The site addressed here, on the histone-family nucleoid-structuring protein H-NS from Halorhodospira, poses a problem of mixed chemistry. Acidic and basic side chains lie among prolines, histidines and tryptophans, so an antibody Fv must cover nonpolar rings while accommodating nearby charges of both signs. All structures and binding outcomes below come from a structure prediction model, and none has been measured.

Target sequence: MTSKQLEAINLEAFTDQELDTLEKRVAKERKRRDRSRIEEAEREIRLVAAKYGIKLEEALSDLNGRTGPSRRRVPPKYRHPHDPDTTWSGRGRTPRWIQEWEQQGGSREELRIAH

Starting Fv: VH: EVQLVQSGPELKKPGASVKVSCKASGYTFTRYNINWVRQAPGQGLEWMGWILTGTRVPTYADDFKGRFVFSLDTSVSTAYLQISSLKAEDTAVYYCERISKSSNWGQGTLVTVSS VL: DIQVTQSPSSLSASVGDRVTITCITSTDIDDRLNWYQQKPGKVPKLLISGASKLQPGVPSRFSGSGSGTDFTLTISSLQPEDVATYYCLQLWGLYLTFGQGTKVEIK

Co-folded model of the target and the binder:
């Protein structure tokens, strides 16, 4: 669709329902395009791995083994109440110590690392 | 070197109040929580509760809800235990403790409540 | 609240004897149990964390075992300097609980 075709759309002629439908269709198409970009990126990464004669799964396994303290990490958000060296970013699976805390009526926000 | 230094012994009459201090040094005060433990003469250790030094949220064991108040002054790395309306049965040694993989105890503060 | 039953309340044993002290919790606390030693007139000292992890500087005759609800502190060969009261502490979540203590004496 060109810029002239887009300008030719008469939005005033649409009912409120038709505007809602159009909005949902635009959102759906944007989501599809985001997914398509992710899929294309995955394909390109596999091609690079293949260029060096390795499988992506093997390259990712090796890369995960290099994710030591020198790699960028999501900053910790919560601290273990009995072990200050144990922290959690707030992302992914809820740690058991957070579940135990909440099971006894505590709030995870009480364990938040503050400034 | 981690140290917890408590205020000196107190002799009080029933109905008075007392405030025990626990000054921490040798570590980042807000990384470790502070527990309060009571030991009446000839008796065992009794967990009174704790204060989360990062969020300043106190938790009290059931027997210590009411007359017992935990507080902090993070600018001087100090935790406080205040006991109001003192009773003879409050006569005890009061300890502060930093629980972690290692455990650090204050030297204890004897509070004597006598008419 | 999690209840902790420590036994025995006291014991008397000879130098060289094997001594065992038990703590039983009312609910499963995984390995969230510490053992403390308090010698007369002294502050308590952590011996074992996480049910079984011996603290630095603690003699190897001390050991801890158990998980779930049943926990044991063992002194493999009692020494005169082991005269003390021993406490377990459950530290599962928000509320902590000491056992009532076990006074260990030499015959």
């Amino acid at each position: 669709m060109t810029s002239k075709q887009l300008e030719a759309i008469n939005l005033e002629a649409f009912t409120d329902q038709e505007l809602d439908t159009l909005e949902k269709r635009v959102a759906k198409e944007r989501k599809r395009r985001d997914r398509s970009r992710i899929e294309e990126a995955e394909r390109e990464i596999r091609l690079v791995a293949a260029k060096y004669g390795i499988k992506l799964e093997e390259a990712l396994s090796d890369l995960n083994g290099r994710t030591g303290p020198s790699r960028r990490r999501v900053p910790p958000k919560y601290r273990h109440p009995h072990d200050p060296d144990t922290t959690w970013s707030g992302r992914g699976r809820t740690p058991r110590w957070i579940q135990e805390w909440e099971q006894q009526g505590g709030s995870r926000e009480e364990l938040r690392i503050a400034h | 070197e981690v140290q917890l230094v408590q205020s000196g012994p107190e002799l009080k009459k029933p109905g008075a109040s007392v405030k025990v201090s626990c000054k921490a040094s040798g570590y980042t005060f807000t990384r470790y929580n502070i527990n309060w433990v009571r030991q009446a003469p000839g008796q065992g250790l009794e967990w009174m509760g704790w204060i989360l030094t990062g969020t300043r949220v106190p938790t009290y064991a059931d027997d210590f809800k009411g007359r017992f108040v935990f507080s902090l002054d993070t600018s001087v790395s100090t935790a406080y235990l205040q006991i109001s309306s003192l009773k003879a049965e409050d006569t005890a040694v009061y300890y502060c403790e930093r629980i972690s993989k290692s455990s650090n105890w204050g030297q204890g503060t004897l509070v004597t409540v006598s008419s | 609240d999690i209840q902790v039953t420590q036994s025995p309340s006291s014991l008397s044993a000879s130098v060289g004897d094997r001594v065992t002290i038990t703590c039983i919790t009312s609910t499963d606390i995984d390995d969230r149990l510490n053992w403390y030693q308090q010698k007369p007139g002294k502050v308590p000292k952590l011996l074992i964390s996480g049910a079984s992890k011996l603290q630095p500087g603690v003699p190897s005759r001390f050991s801890g075992s158990g998980s779930g609800t049943d926990f044991t502190l063992t002194i493999s060969s009692l020494q005169p300097e082991d005269v003390a009261t021993y406490y377990c502490l459950q530290l599962w979540g928000l509320y902590l609980t000491f056992g009532q203590g076990t006074k260990v004496e030499i015959k």

Numbering is sequential along each chain. Binder residues are marked heavy-chain or light-chain, and all others belong to the target. In the starting model, the heavy chain contacts the R79 to D85 loop and helical residues W101 and E110, while light-chain CDR-L3 lies against H82 and the helix running through E100 and Q104. Each mutant is built on, and compared with, the best design so far, called the working design.

The light-chain G93->E mutant, in CDR-L3, is predicted to engage the target about as strongly as the starting design. The glutamate keeps glycine's backbone hydrogen bond to H82 and adds packing against W97, E100 and W101. However, it brings a negative charge close to E100, and light-chain W92 loses its hydrogen bond to that residue. The gains and costs may cancel, and the mutation is not kept.

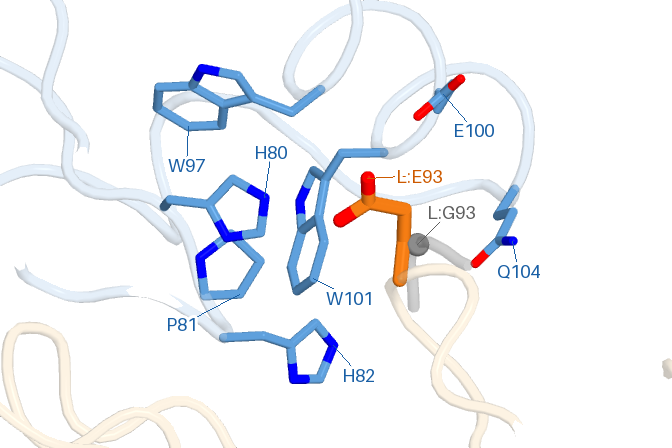
Light-chain G93->E near target H82, W97, E100 and W101, with the old side chain in gray, the new one in orange and target residues in blue. In every panel, a dashed line is a polar contact in that particular model; a bond that most other predictions lack is treated as absent in the text.

With heavy-chain L52->W and light-chain G93->Q, the modelled complex seems far more loosely bound. Heavy-chain L52, in CDR-H2, normally rests against W101 and E110, and the mutant has no reliable pose. Since light-chain position 93 accepts the similarly sized glutamate, crowding by the tryptophan is the likelier cause, although neither mutation is tested alone.

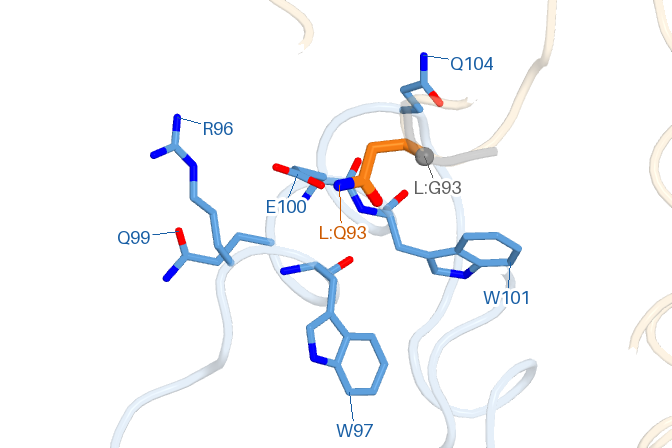
Light-chain G93->Q, laid onto the earlier pose, near target W97, E100, W101 and Q104.

Under heavy-chain W50->I and L52->V, the interface is expected to become much weaker. These CDR-H2 positions both cover W101, with the tryptophan also reaching P81 and H82 and the leucine reaching E110. The model cannot place the mutant with confidence. Shortening both side chains plausibly leaves this ring-rich patch poorly covered.

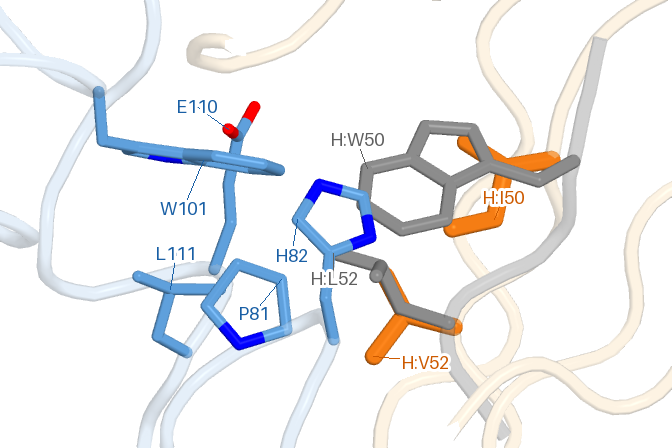
Heavy-chain W50->I and L52->V, laid onto the earlier pose, near target P81, H82, W101 and E110.

The mutant carrying heavy-chain N33->T and light-chain Y95->L is predicted to engage the target less strongly than the working design. Heavy-chain N33, in CDR-H1, hydrogen-bonds to the P81 backbone, and light-chain Y95, in CDR-L3, bonds through its own backbone to Q104. Threonine may be too short to replace the asparagine amide, but the new pose is uncertain and the two effects cannot be separated.

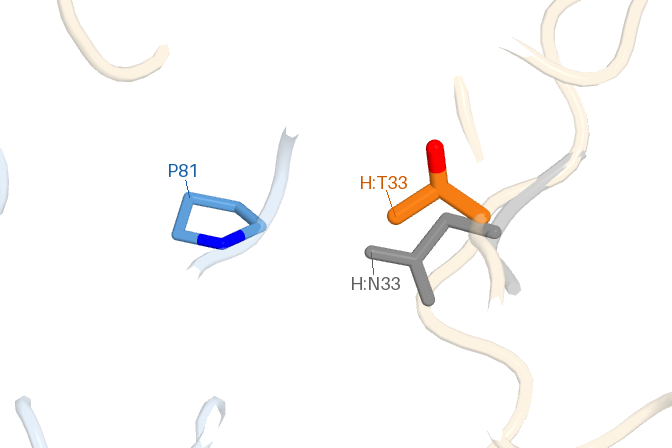
Heavy-chain N33->T, laid onto the earlier pose, beside target P81.

With heavy-chain T55->I and S100->K, the computed complex seems much more loosely bound. Heavy-chain T55, in CDR-H2, packs against E110 and hydrogen-bonds to its backbone, while heavy-chain S100, in CDR-H3, sits against P84. Isoleucine lacks the threonine hydroxyl, and lysine needs much more room than serine. Either could explain the result, and no dependable pose emerges to distinguish them.

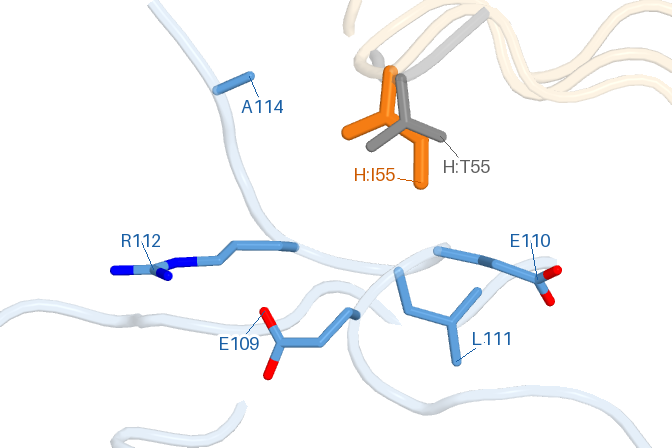
Heavy-chain T55->I, laid onto the earlier pose, near target E109, E110, L111 and R112.

Under light-chain L94->W, the interface is predicted to become weaker. The CDR-L3 leucine fits against W101 and Q104 and makes a backbone hydrogen bond to Q104. The mutant's placement is unresolved, but a broad, rigid indole may fit poorly against this part of the helix.

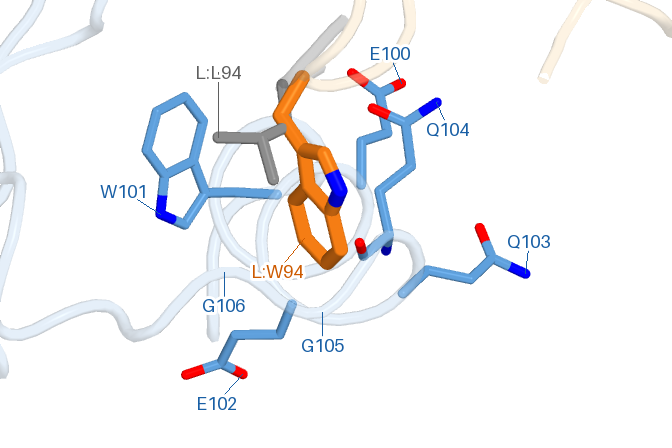
Light-chain L94->W, laid onto the earlier pose, near target W101, Q104, G105 and G106.

The mutant with heavy-chain R31->Y and W50->V is expected to engage the target far less strongly than the working design. Tyrosine cannot reproduce the salt bridge from heavy-chain R31, in CDR-H1, to D85, and valine offers little of the tryptophan's surface to P81, H82 and W101. The model settles on no clear pose. Both mutants that shrink heavy-chain W50 fare badly, which suggests that the ring matters, although each carries a second mutation.

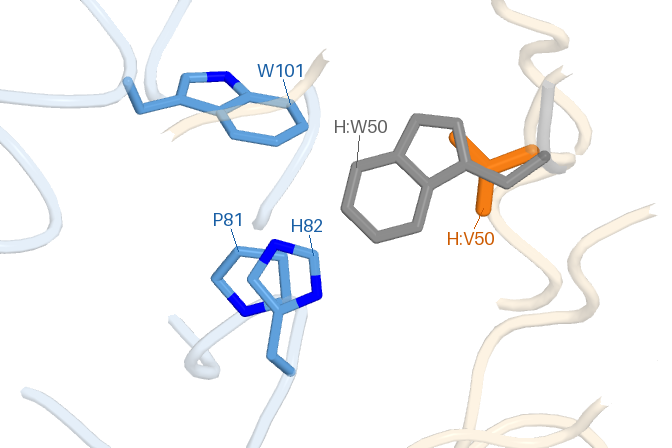
Heavy-chain W50->V, laid onto the earlier pose, near target P81, H82 and W101.

With light-chain R32->E, the modelled complex seems more tightly bound. This charge reversal in CDR-L1 exchanges a salt bridge to E100 for a hydrogen bond to H82, whose imidazole can donate to a carboxylate. Light-chain W92 shifts its packing from Q103 to R96, while heavy-chain W50 loses contact with H82 and heavy-chain S100 with P84. These contacts do not clearly explain the gain, but the original salt bridge appears dispensable. The mutant becomes the working design.

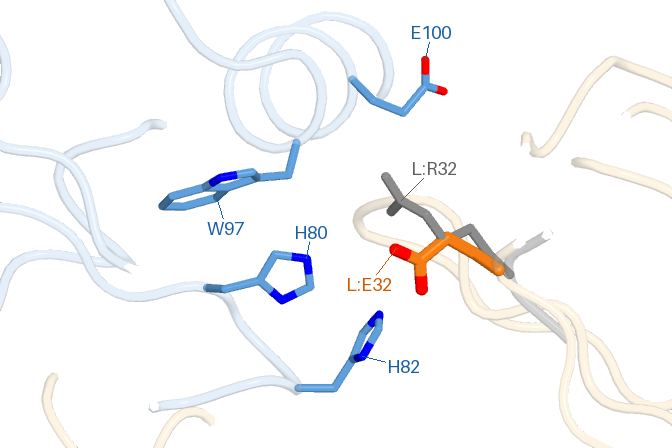
Light-chain R32->E near target H80, H82, W97 and E100.

Under heavy-chain Y32->I, the interface is expected to become far weaker. The CDR-H1 tyrosine lies against P84, and no trustworthy pose is found for its replacement. Aromatic faces pair well with proline rings, and a branched aliphatic side chain probably cannot supply the same flat surface.

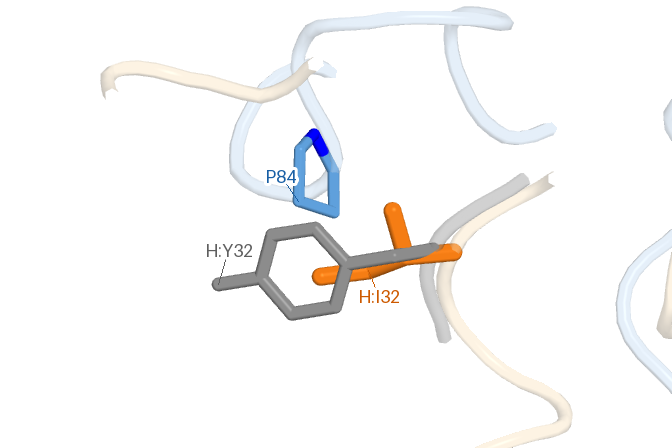
Heavy-chain Y32->I, laid onto the earlier pose, beside target P84.

The heavy-chain R31->I and S100->Y mutant is predicted to engage the target much less strongly than the working design. The isoleucine touches R79 and P84 and removes the like-charge pairing with R79, but gives up arginine's salt bridge to D85. The tyrosine, replacing a serine that only grazes H82, packs against P84 and D85 and hydrogen-bonds to D85. Heavy-chain K101 also moves from D83 into a salt bridge with D85, and light-chain E32 switches its hydrogen bond from H82 to H80. The new contacts evidently do not compensate, perhaps because the arginine is missed or the tyrosine disturbs the fit.

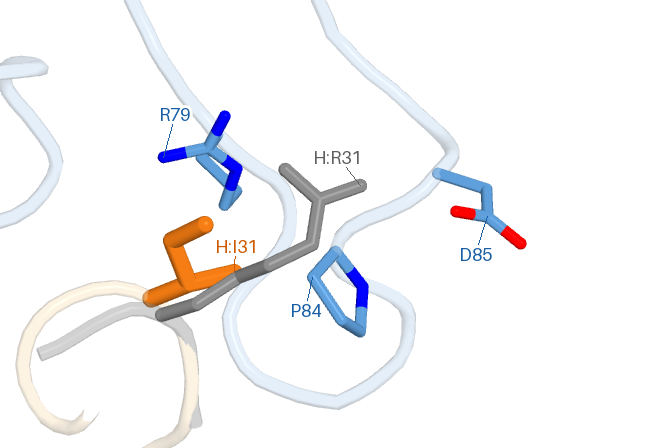
Heavy-chain R31->I near target R79, P84 and D85.

With heavy-chain Y32->H, the computed complex seems more loosely bound. Histidine still packs against P84, so the contacts alone do not account for the decline. Its smaller, more polar ring may cover the proline less well. The penalty is milder than for isoleucine, consistent with a preference for a broad aromatic face.

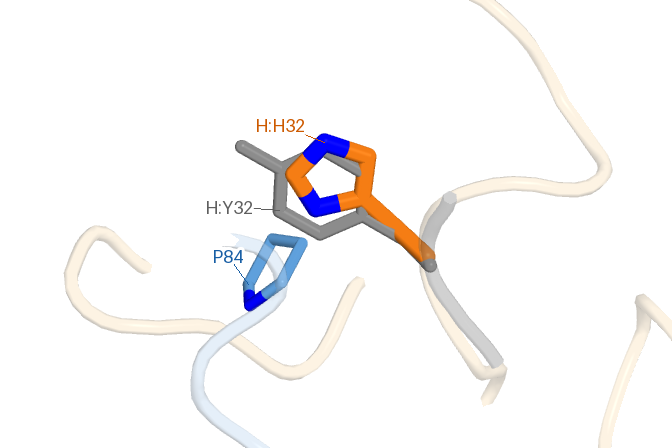
Heavy-chain Y32->H beside target P84.

Under light-chain L94->F, the interface is predicted to become much weaker. The leucine's contacts with W101 and Q104 give way to an uncertain pose. Phenylalanine is smaller than tryptophan yet also fares poorly, so ring shape or rigidity may matter more here than volume alone.

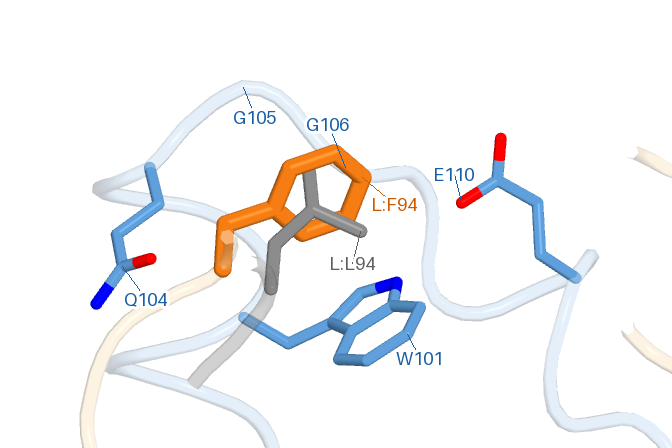
Light-chain L94->F, laid onto the earlier pose, near target W101, Q104, G106 and E110.

The light-chain G93->L and L94->K mutant is predicted to engage the target more strongly than the working design. Where glycine only brushes the helix, leucine packs against P81, W97, E100 and W101 and makes a backbone hydrogen bond to H82. It occupies much the same space as the earlier glutamate, without placing a charge beside E100. The flexible lysine preserves the contacts with W101 and Q104, reaches G106 and forms a salt bridge with E110.

Heavy-chain W50 and light-chain L96 regain contact with H82, while hydrogen bonds from light-chain E32 to H82 and light-chain Y95 to Q104 are lost. Either mutation could contribute to the gain, and both enter the working design.

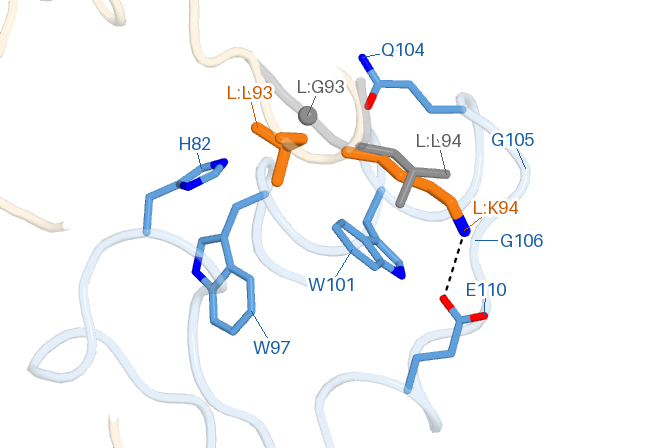
Light-chain G93->L and L94->K, with the old binder laid onto the new pose, near target H82, W97, W101, Q104 and E110.

With light-chain D30->G and K94->L, the modelled complex seems more loosely bound. Glycine removes the salt bridge from CDR-L1 to K31 and makes no lasting contact of its own. The restored leucine still meets W101 and Q104 but loses G106 and the salt bridge to E110. The result suggests that these charge pairs help, without showing how much each contributes.

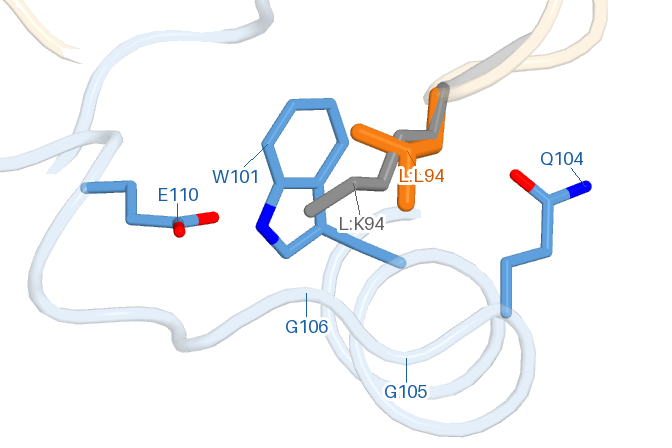
Light-chain K94->L near target W101, Q104, G106 and E110.

Under heavy-chain R31->G and light-chain S52->E, the interface is expected to become weaker. The glycine scarcely reaches R79 and P84 and cannot pair with D85, and new packing of heavy-chain I99 against H82 does not make up the difference. Light-chain position 52, in CDR-L2, has no stable target contact before or after. Loss of the arginine is therefore the more plausible cause, though an indirect effect of the glutamate remains possible.

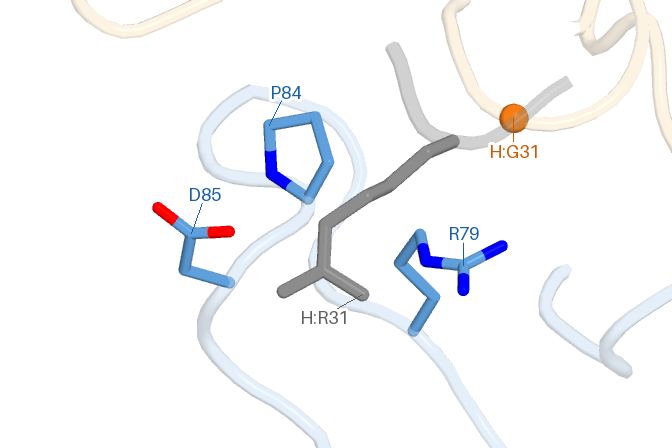
Heavy-chain R31->G near target R79, P84 and D85.

The best design overall carries light-chain R32->E, G93->L and L94->K, with the heavy chain unchanged. It is predicted to bind far better than the starting design, and its interface is modelled with confidence.

Final Fv: VH: EVQLVQSGPELKKPGASVKVSCKASGYTFTRYNINWVRQAPGQGLEWMGWILTGTRVPTYADDFKGRFVFSLDTSVSTAYLQISSLKAEDTAVYYCERISKSSNWGQGTLVTVSS VL: DIQVTQSPSSLSASVGDRVTITCITSTDIDDELNWYQQKPGKVPKLLISGASKLQPGVPSRFSGSGSGTDFTLTISSLQPEDVATYYCLQLWLKYLTFGQGTKVEIK

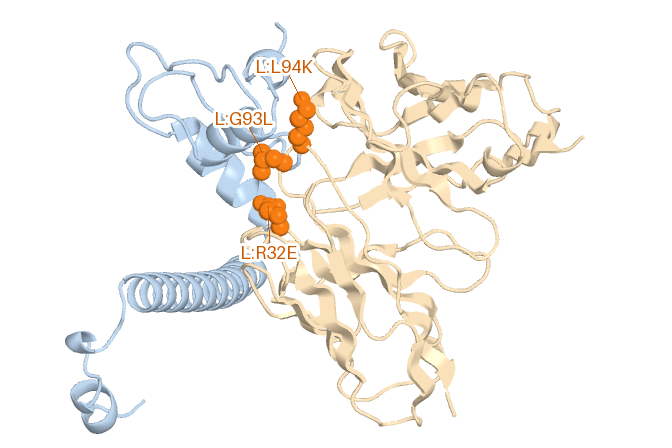
The final complex, with the target in pale blue, the binder in pale orange and side chains that differ from the start as orange spheres.

For this target, the predictions favor close packing on the prolines and tryptophans, bordered by complementary charges. The clearest preference is for heavy-chain Y32 against P84. Evidence from paired mutations supports heavy-chain W50 and L52 over W101 and its neighbors, an uncharged aliphatic side chain at light-chain 93, and a flexible, positive one at light-chain 94 that can reach E110. It also supports keeping heavy-chain R31 opposite D85, light-chain D30 opposite K31, and heavy-chain N33 and T55 as hydrogen-bond partners for the target backbone. At light-chain 32, glutamate is preferred to arginine, although it holds no steady contact in the final model.

The predictions argue against aromatic rings at light-chain 94 and isoleucine or histidine at heavy-chain 32. More tentatively, they disfavor shrinking heavy-chain W50, resizing heavy-chain L52, enlarging heavy-chain S100 or replacing heavy-chain R31 with an uncharged residue.